The target was a DUF2059 domain-containing protein from Psychroflexus, and the sequence used may represent just one domain of it. The binding site was a largely helical surface, rich in methionines and aromatic side chains with polar residues scattered among them.

Target sequence: MKKLVLLVMLCVASFGFAQDVDSAHLKDAVKMMKMSNNTVETALEPLYMQIPEDKVDDFKKDLQPVLDDMYQKLAKKATEVYSHEEIKAMLEFYSTDLGKKMLEGQDEIFQASMQIGQEMSMEMMPIFQKYMQN

The starting design was an 80-residue minibinder: SVDERFVERLEQIWKNYAIKVKNIYMNYAPQIYVYKKKGDKEKVRELKRQKREELEQALIDYVRALARALRRYKKEKAAQ

Modelled complex:
Amino acid sequence: MKKLVLLVMLCVASFGFAQDVDSAHLKDAVKMMKMSNNTVETALEPLYMQIPEDKVDDFKKDLQPVLDDMYQKLAKKATEVYSHEEIKAMLEFYSTDLGKKMLEGQDEIFQASMQIGQEMSMEMMPIFQKYMQN
Amino acid sequence: SVDERFVERLEQIWKNYAIKVKNIYMNYAPQIYVYKKKGDKEKVRELKRQKREELEQALIDYVRALARALRRYKKEKAAQ
């Protein structure tokens, strides 16, 4: 038992050393992806409204692994696009007063954009109809 | 109805564009900020160029999606 545990720990340490380098890059990319894509919860709110109130917490719990997997895949792609230094630079920005304001304000701007887009689409329809018959 | 489906498509096309534009700003703003503070003018210029190209492509994709939705709407109205 001790020899097997020691061997496993040595293998984990060896993989952990290499994985620590890649893992730190990936870990920071996950954090960045969550900050950059913080509209996901807002986009899901209409879906939650369709779930029975007494089941919505269980639904969110079951959905969480699916969302976590999405962020991991986005982060993996991000590590192929951005160096670790670039990802750290993006995270450093979010720690500034301006970056914190940007994070907080982007949800408000995004929600306003959804309403503006709905209004624009309703206004565009009669204009298209007027000129399609020519 | 055909009209209701068309409006829903326009709303989704706009939503996709708004998401993409937000993501472009969120991705580039922190990098431009940090490299400006470091005084790396060449990196800042390259980042601004890349951001412009991505914004232009997002707009092109939006306009193409509108054109496709309009063509589909015309076909659906003609079949109605």
């Amino acid at each position: 038992m001790k020899k097997l545990v020691l061997l496993v720990m040595l293998c984990v340490a060896s993989f952990g050393f290499a994985q620590d380098v890649d893992s730190a890059h990936l870990k920071d990319a996950v954090k960045m992806m969550k900050m950059s894509n913080n509209t996901v919860e807002t986009a899901l709110e209409p879906l939650y409204m369709q779930i029975p109130e007494d089941k919505v917490d269980d639904f969110k719990k079951d959905l969480q692994p699916v969302l976590d997997d999405m962020y991991q895949k986005l982060a993996k792609k991000a590590t192929e696009v951005y160096s670790h230094e670039e990802i750290k630079a993006m995270l450093e920005f979010y720690s500034t007063d301006l970056g914190k304001k940007m994070l907080e304000g982007q949800d408000e701007i995004f929600q306003a954009s959804m309403q503006i887009g709905q209004e624009m689409s309703m206004e565009m329809m009669p204009i298209f109809q007027k000129y399609m018959q020519n | 109805s055909v009209d209701e489906r068309f409006v829903e498509r326009l709303e989704q096309i706009w939503k996709n564009y708004a998401i993409k534009v937000k993501n472009i700003y969120m991705n580039y703003a922190p990098q431009i900020y940090v490299y400006k503070k470091k005084g790396d003018k060449e990196k800042v210029r390259e980042l601004k160029r890349q951001k412009r190209e991505e914004l232009e492509q997002a707009l092109i994709d939006y306009v193409r999606a509108l054109a496709r939705a309009l063509r589909r709407y015309k076909k659906e109205k003609a079949a109605q």

The binder's first helix made most of the contacts, running from target M125 and F128 at one end of the site, past F110, to M90 and F93 at the other. Its second helix added packing around target F128 and M132. All structures and binding outcomes here were predicted by computer rather than measured. Each step made one mutation in the parent, meaning the best design up to that point.

## Step 1: A29Q

Compared with the parent, A29Q was computed to be negative for binding. Binder A29 had rested against target F93 and M102, and with glutamine there the complex could no longer be modelled with confidence. Alanine's lone methyl group suits a close approach to hydrophobic residues, so the longer side chain probably lacked room.

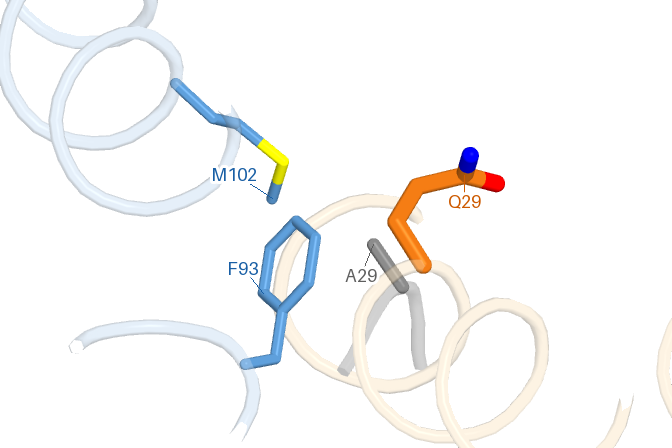
A29Q up close, with the old side chain in gray, the new one in orange, and target F93 and M102 in blue. Only one of the repeated predictions is pictured each time, with dashes for its possible hydrogen bonds; the description keeps to bonds found in a majority of the models.

## Step 2: A29Y

Between A29Y and the parent, the predicted advantage went to the parent. An aromatic ring might seem a natural partner for target F93 and M102, but the variant had no reliable placement on the target. With both glutamine and tyrosine losing to alanine, size looked like the shared problem.

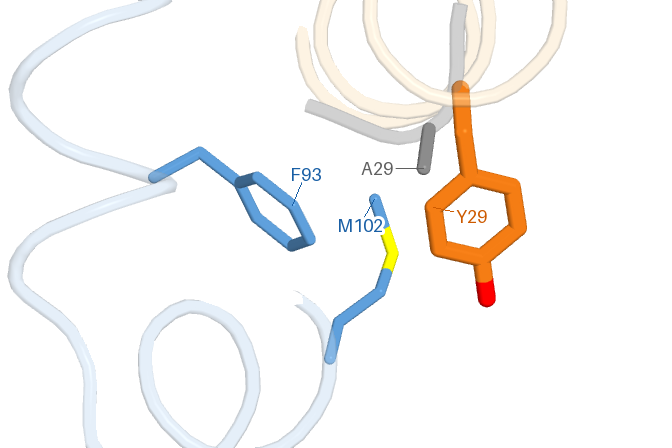
The binder's A29Y mutation beside target F93 and M102.

## Step 3: K38I

For this binder, K38I was predicted to be binding-neutral. Neither lysine nor isoleucine kept a lasting contact with the target from this spot on the first helix, which may be why trading a charge for a branched hydrocarbon mattered so little. The mutation was not kept.

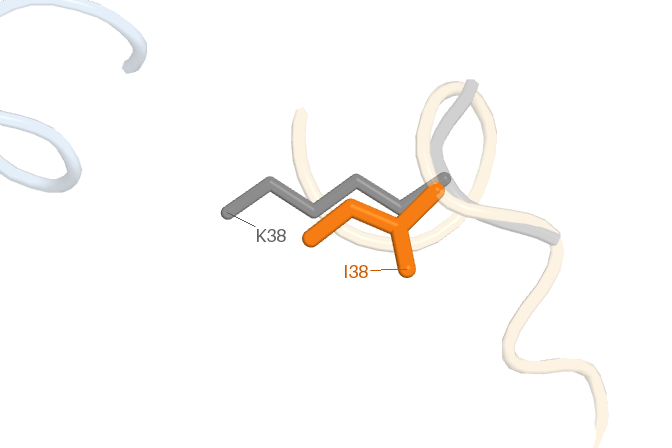
K38I, with the old binder laid onto the new pose and no target residue near enough to draw.

## Step 4: M26D

As a result of M26D, predicted affinity decreased. Binder M26 had nestled among target S36, Y94, M102, L103 and Q106, with a backbone hydrogen bond to Y94, whereas the aspartate variant yielded no convincing complex. Aspartate is short and charged, so it probably gave up packing while paying to shed water in a largely hydrophobic pocket.

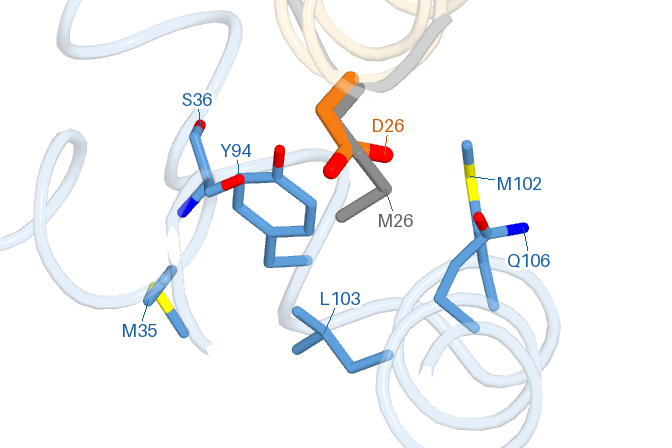
M26D laid onto the parent's pose, among target M35, S36, Y94, M102, L103 and Q106.

## Step 5: A29E

A29E was likely a setback, according to the prediction. Alanine's contact with target F93 and M102 again gave way to an uncertain binding arrangement. Glutamate's charge would be unwelcome beside those residues, but the neutral replacements had also lost, so crowding remained the simplest explanation. The starting design was still the parent.

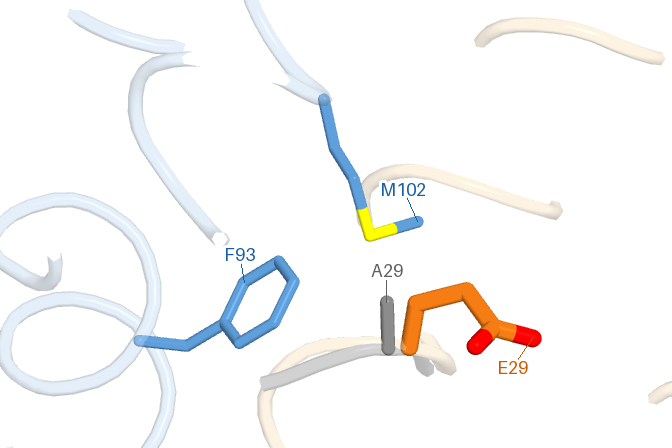
The binder's A29E mutation next to target F93 and M102.

## Step 6: L10V

Swapping in L10V was expected to leave the design a weaker binder of the target. L10, early in the binder's first helix, had packed against target S121, and the valine variant could not be positioned reliably. The swap looks conservative, but valine has less reach and is less comfortable in a helix. Either could have contributed, and leucine stayed.

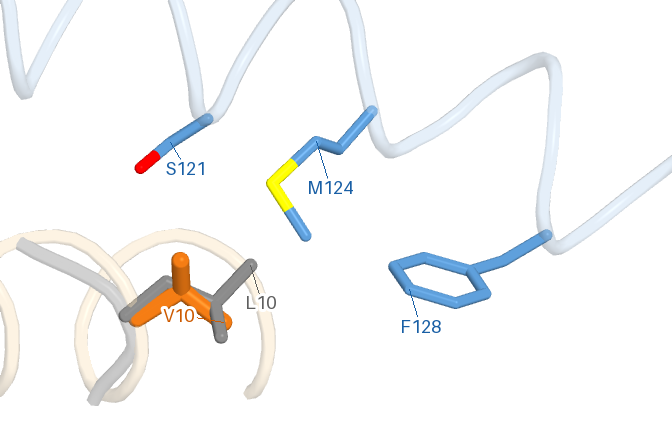
L10V shown with target S121, M124 and F128.

## Step 7: Y35F

Against the parent, Y35F was computed to be positive for binding. Y35, late in the binder's first helix, had only grazed target E86, while phenylalanine packed against both Y82 and E86. Removing the hydroxyl may have let the ring settle closer without burying a polar group.

Farther away, binder K15 gained a salt bridge to target E45, and binder I19 began packing against target T42, so the benefit may not have been purely local. The Y35F variant became the parent.

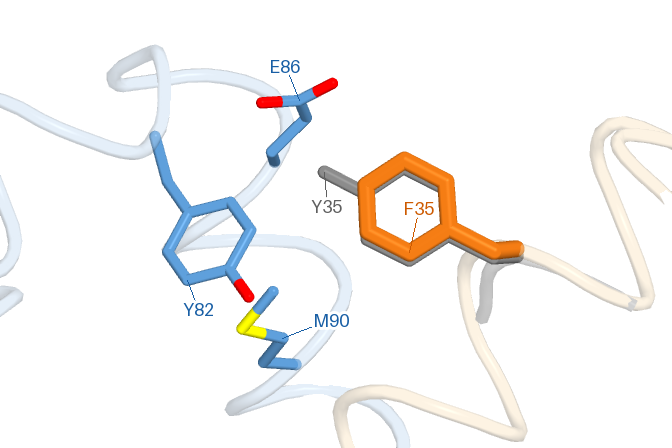
Y35F near target Y82, E86 and M90, with the old binder laid onto the new pose.

## Step 8: E11S

E11S and the parent tied in predicted binding. On the binder's first helix, E11 had leaned against target Q118. Serine instead hydrogen-bonded to target Q118 and S121, with a backbone hydrogen bond to S121 as well, while the salt bridge from binder K15 to target E45 disappeared. New hydrogen bonds often just replace bonds to water, which could explain the lack of a net gain. Glutamate was retained.

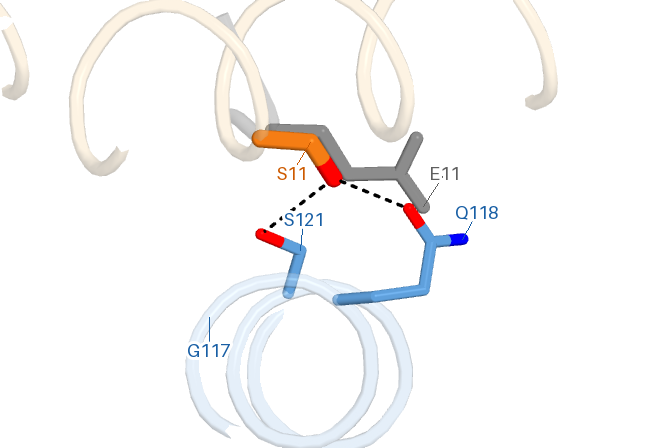
E11S alongside target G117, Q118 and S121.

## Step 9: K74R

In this binder, K74R neither helped nor hindered modelled binding. Both side chains packed against target M132 from the second helix, and binder L10 picked up a contact with target F128. Lysine and arginine each carry a positive charge on a long hydrocarbon stem, and either stem apparently served. The parent was unchanged.

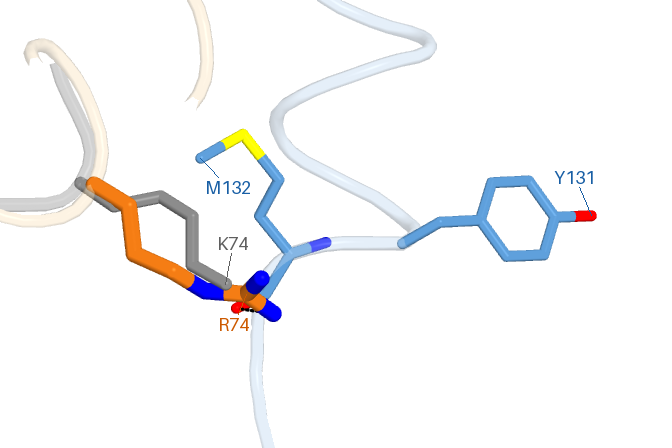
K74R shown with target Y131 and M132.

## Step 10: Y33F

With Y33F, predicted affinity held. Either ring on the binder's first helix lay against target F93 and T96, suggesting that the hydroxyl added little. The salt bridge between binder K15 and target E45 was again lost without a clear penalty, hinting that it was a minor contributor. Tyrosine stayed in place.

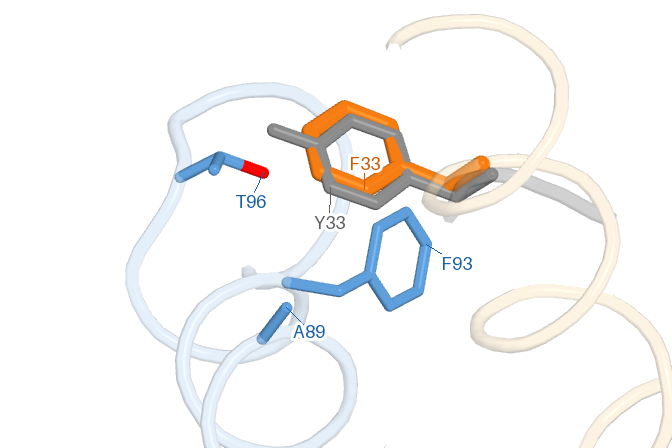
Y33F beside target A89, F93 and T96.

## Step 11: K43Y

The prediction made K43Y a likely improvement. K43, on the binder's second helix, had hardly reached target Y82, but tyrosine both packed against that loop residue and hydrogen-bonded to it. A ring tipped with a hydroxyl plausibly matched the target's tyrosine better than a flexible, charged chain did. Although binder M26 lost its packing against target Y94, K43Y was carried forward alongside Y35F.

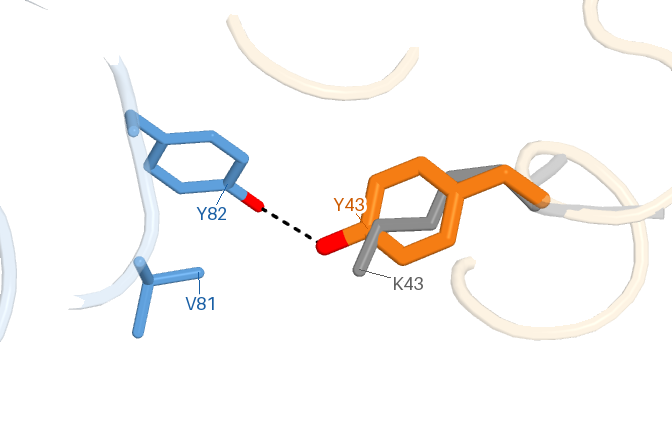
K43Y next to target V81 and Y82.

## Step 12: F6A

Introducing F6A was expected to leave an equally good binder of the target. F6, near the start of the binder's first helix, had touched target M125 and F128. Alanine kept only M125, and binder D3 lost its own packing against that methionine. The contacts do not explain why removing so large a ring went unpunished. The parent kept its phenylalanine.

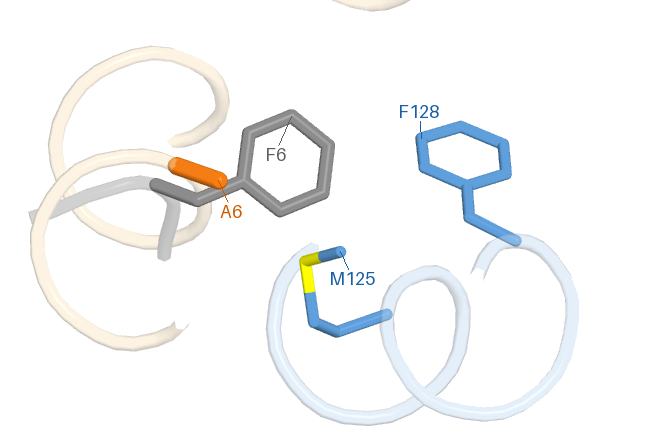
F6A shown against target M125 and F128.

## Step 13: Q31K

Relative to the parent, Q31K was computed to be strongly negative for binding. By now Q31, on the binder's first helix, hydrogen-bonded to target Y82 and packed against Y82 and M90. With lysine, no dependable bound structure emerged. Glutamine's neutral amide can both donate and accept hydrogen bonds, whereas lysine's charged tip only donates and was probably costly to tuck between those residues. The mutation was dropped.

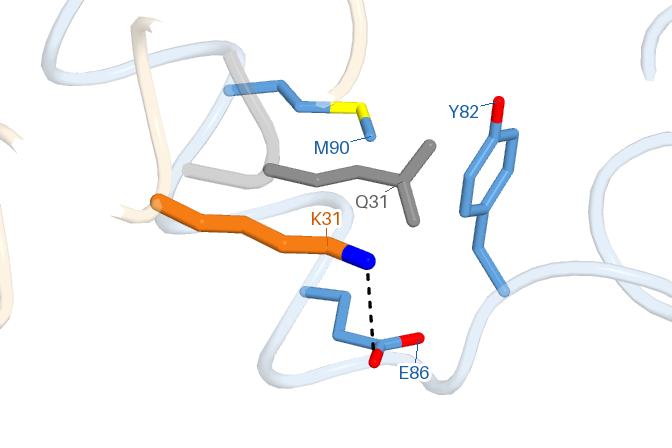
Q31K among target Y82, E86 and M90.

## Step 14: E11R

For predicted binding, E11R versus the parent was a draw. Arginine preserved glutamate's packing against target Q118 and the backbone hydrogen bond to target S121. Elsewhere, binder Y33 gained packing against target T96, and binder D3 lost it against target M125. Tolerance of a full reversal suggested that charge mattered little here, and the parent stood.

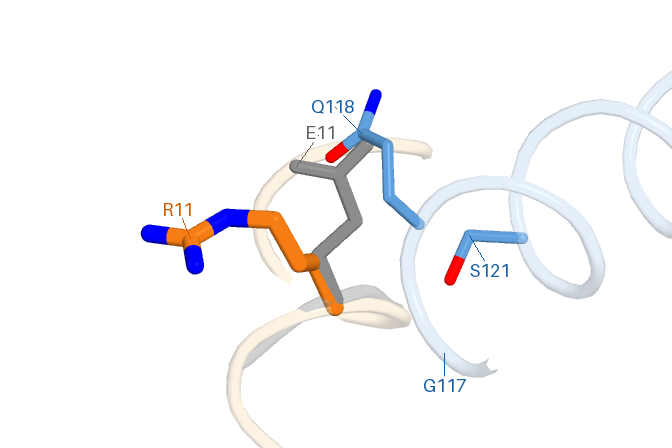
E11R near target G117, Q118 and S121.

## Step 15: M26I

For this binder, M26I was predicted to help binding. Isoleucine kept methionine's contacts with target S36, L103 and Q106, along with the backbone hydrogen bond to Y94. It gave up target M102 but restored packing against Y94, and neighbouring binder N27 came to rest on target S36.

Set beside the aspartate result, this suggested a pocket that favored hydrophobic side chains, with compact, less flexible isoleucine perhaps fitting more snugly. M26I joined the parent.

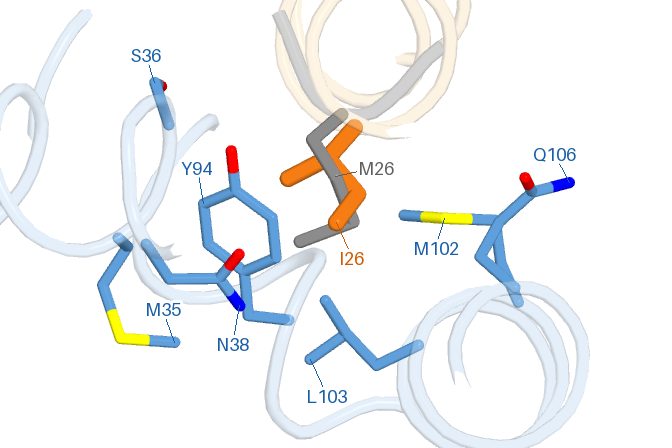
M26I surrounded by target M35, S36, N38, Y94, M102, L103 and Q106.

## Step 16: E11D

E11D was likely a wash for predicted binding. The shorter aspartate still packed against target Q118, and a side-chain hydrogen bond to target S121 replaced the backbone one. Serine, arginine and aspartate had now each matched glutamate, pointing to a permissive polar position. The mutation was not adopted.

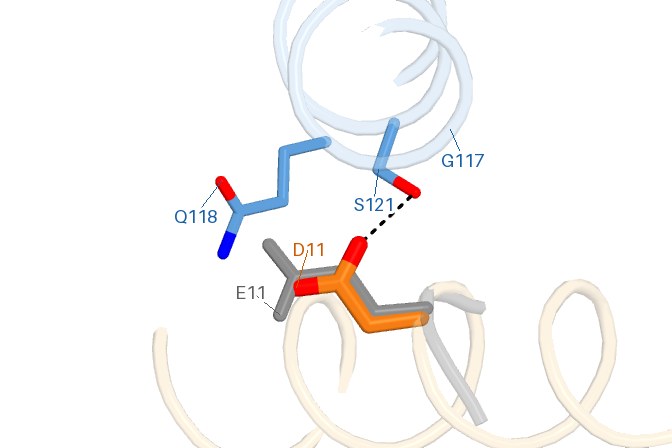
E11D beside target G117, Q118 and S121.

## The final design and what the target favored

The best design combined Y35F+K43Y+M26I: SVDERFVERLEQIWKNYAIKVKNIYINYAPQIYVFKKKGDKEYVRELKRQKREELEQALIDYVRALARALRRYKKEKAAQ

It was predicted to bind far better than the starting design, and its interface was modelled with confidence.

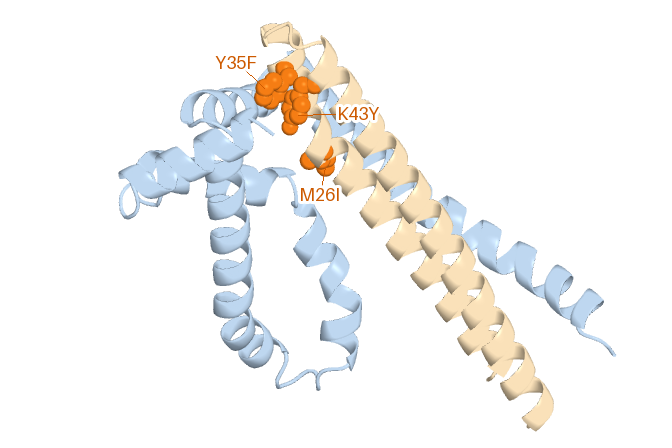
The whole final complex, with the target in pale blue, the binder in pale orange, and side chains that differ from the start as orange spheres.

The predictions favored a long helix with closely fitted hydrophobic side chains. On the binder, that meant isoleucine at 26 against target Y94 and L103, a small alanine at 29 against target F93 and M102, and leucine at 10 over target S121. Around target Y82, they favored binder phenylalanine at 35, tyrosine at 43 and a neutral, hydrogen-bonding glutamine at 31. Binder W14, I19, K22, P30 and Y73 also lined the interface, but were never varied.

Binder positions 6, 11, 33, 38 and 74 tolerated the replacements tried without predicted gain, although K38 was tested before it formed its salt bridge to target E86 in the final complex. The changes to avoid in the binder, as far as the predictions went, were bulk at 29, valine at 10, aspartate at 26 and, above all, lysine at 31.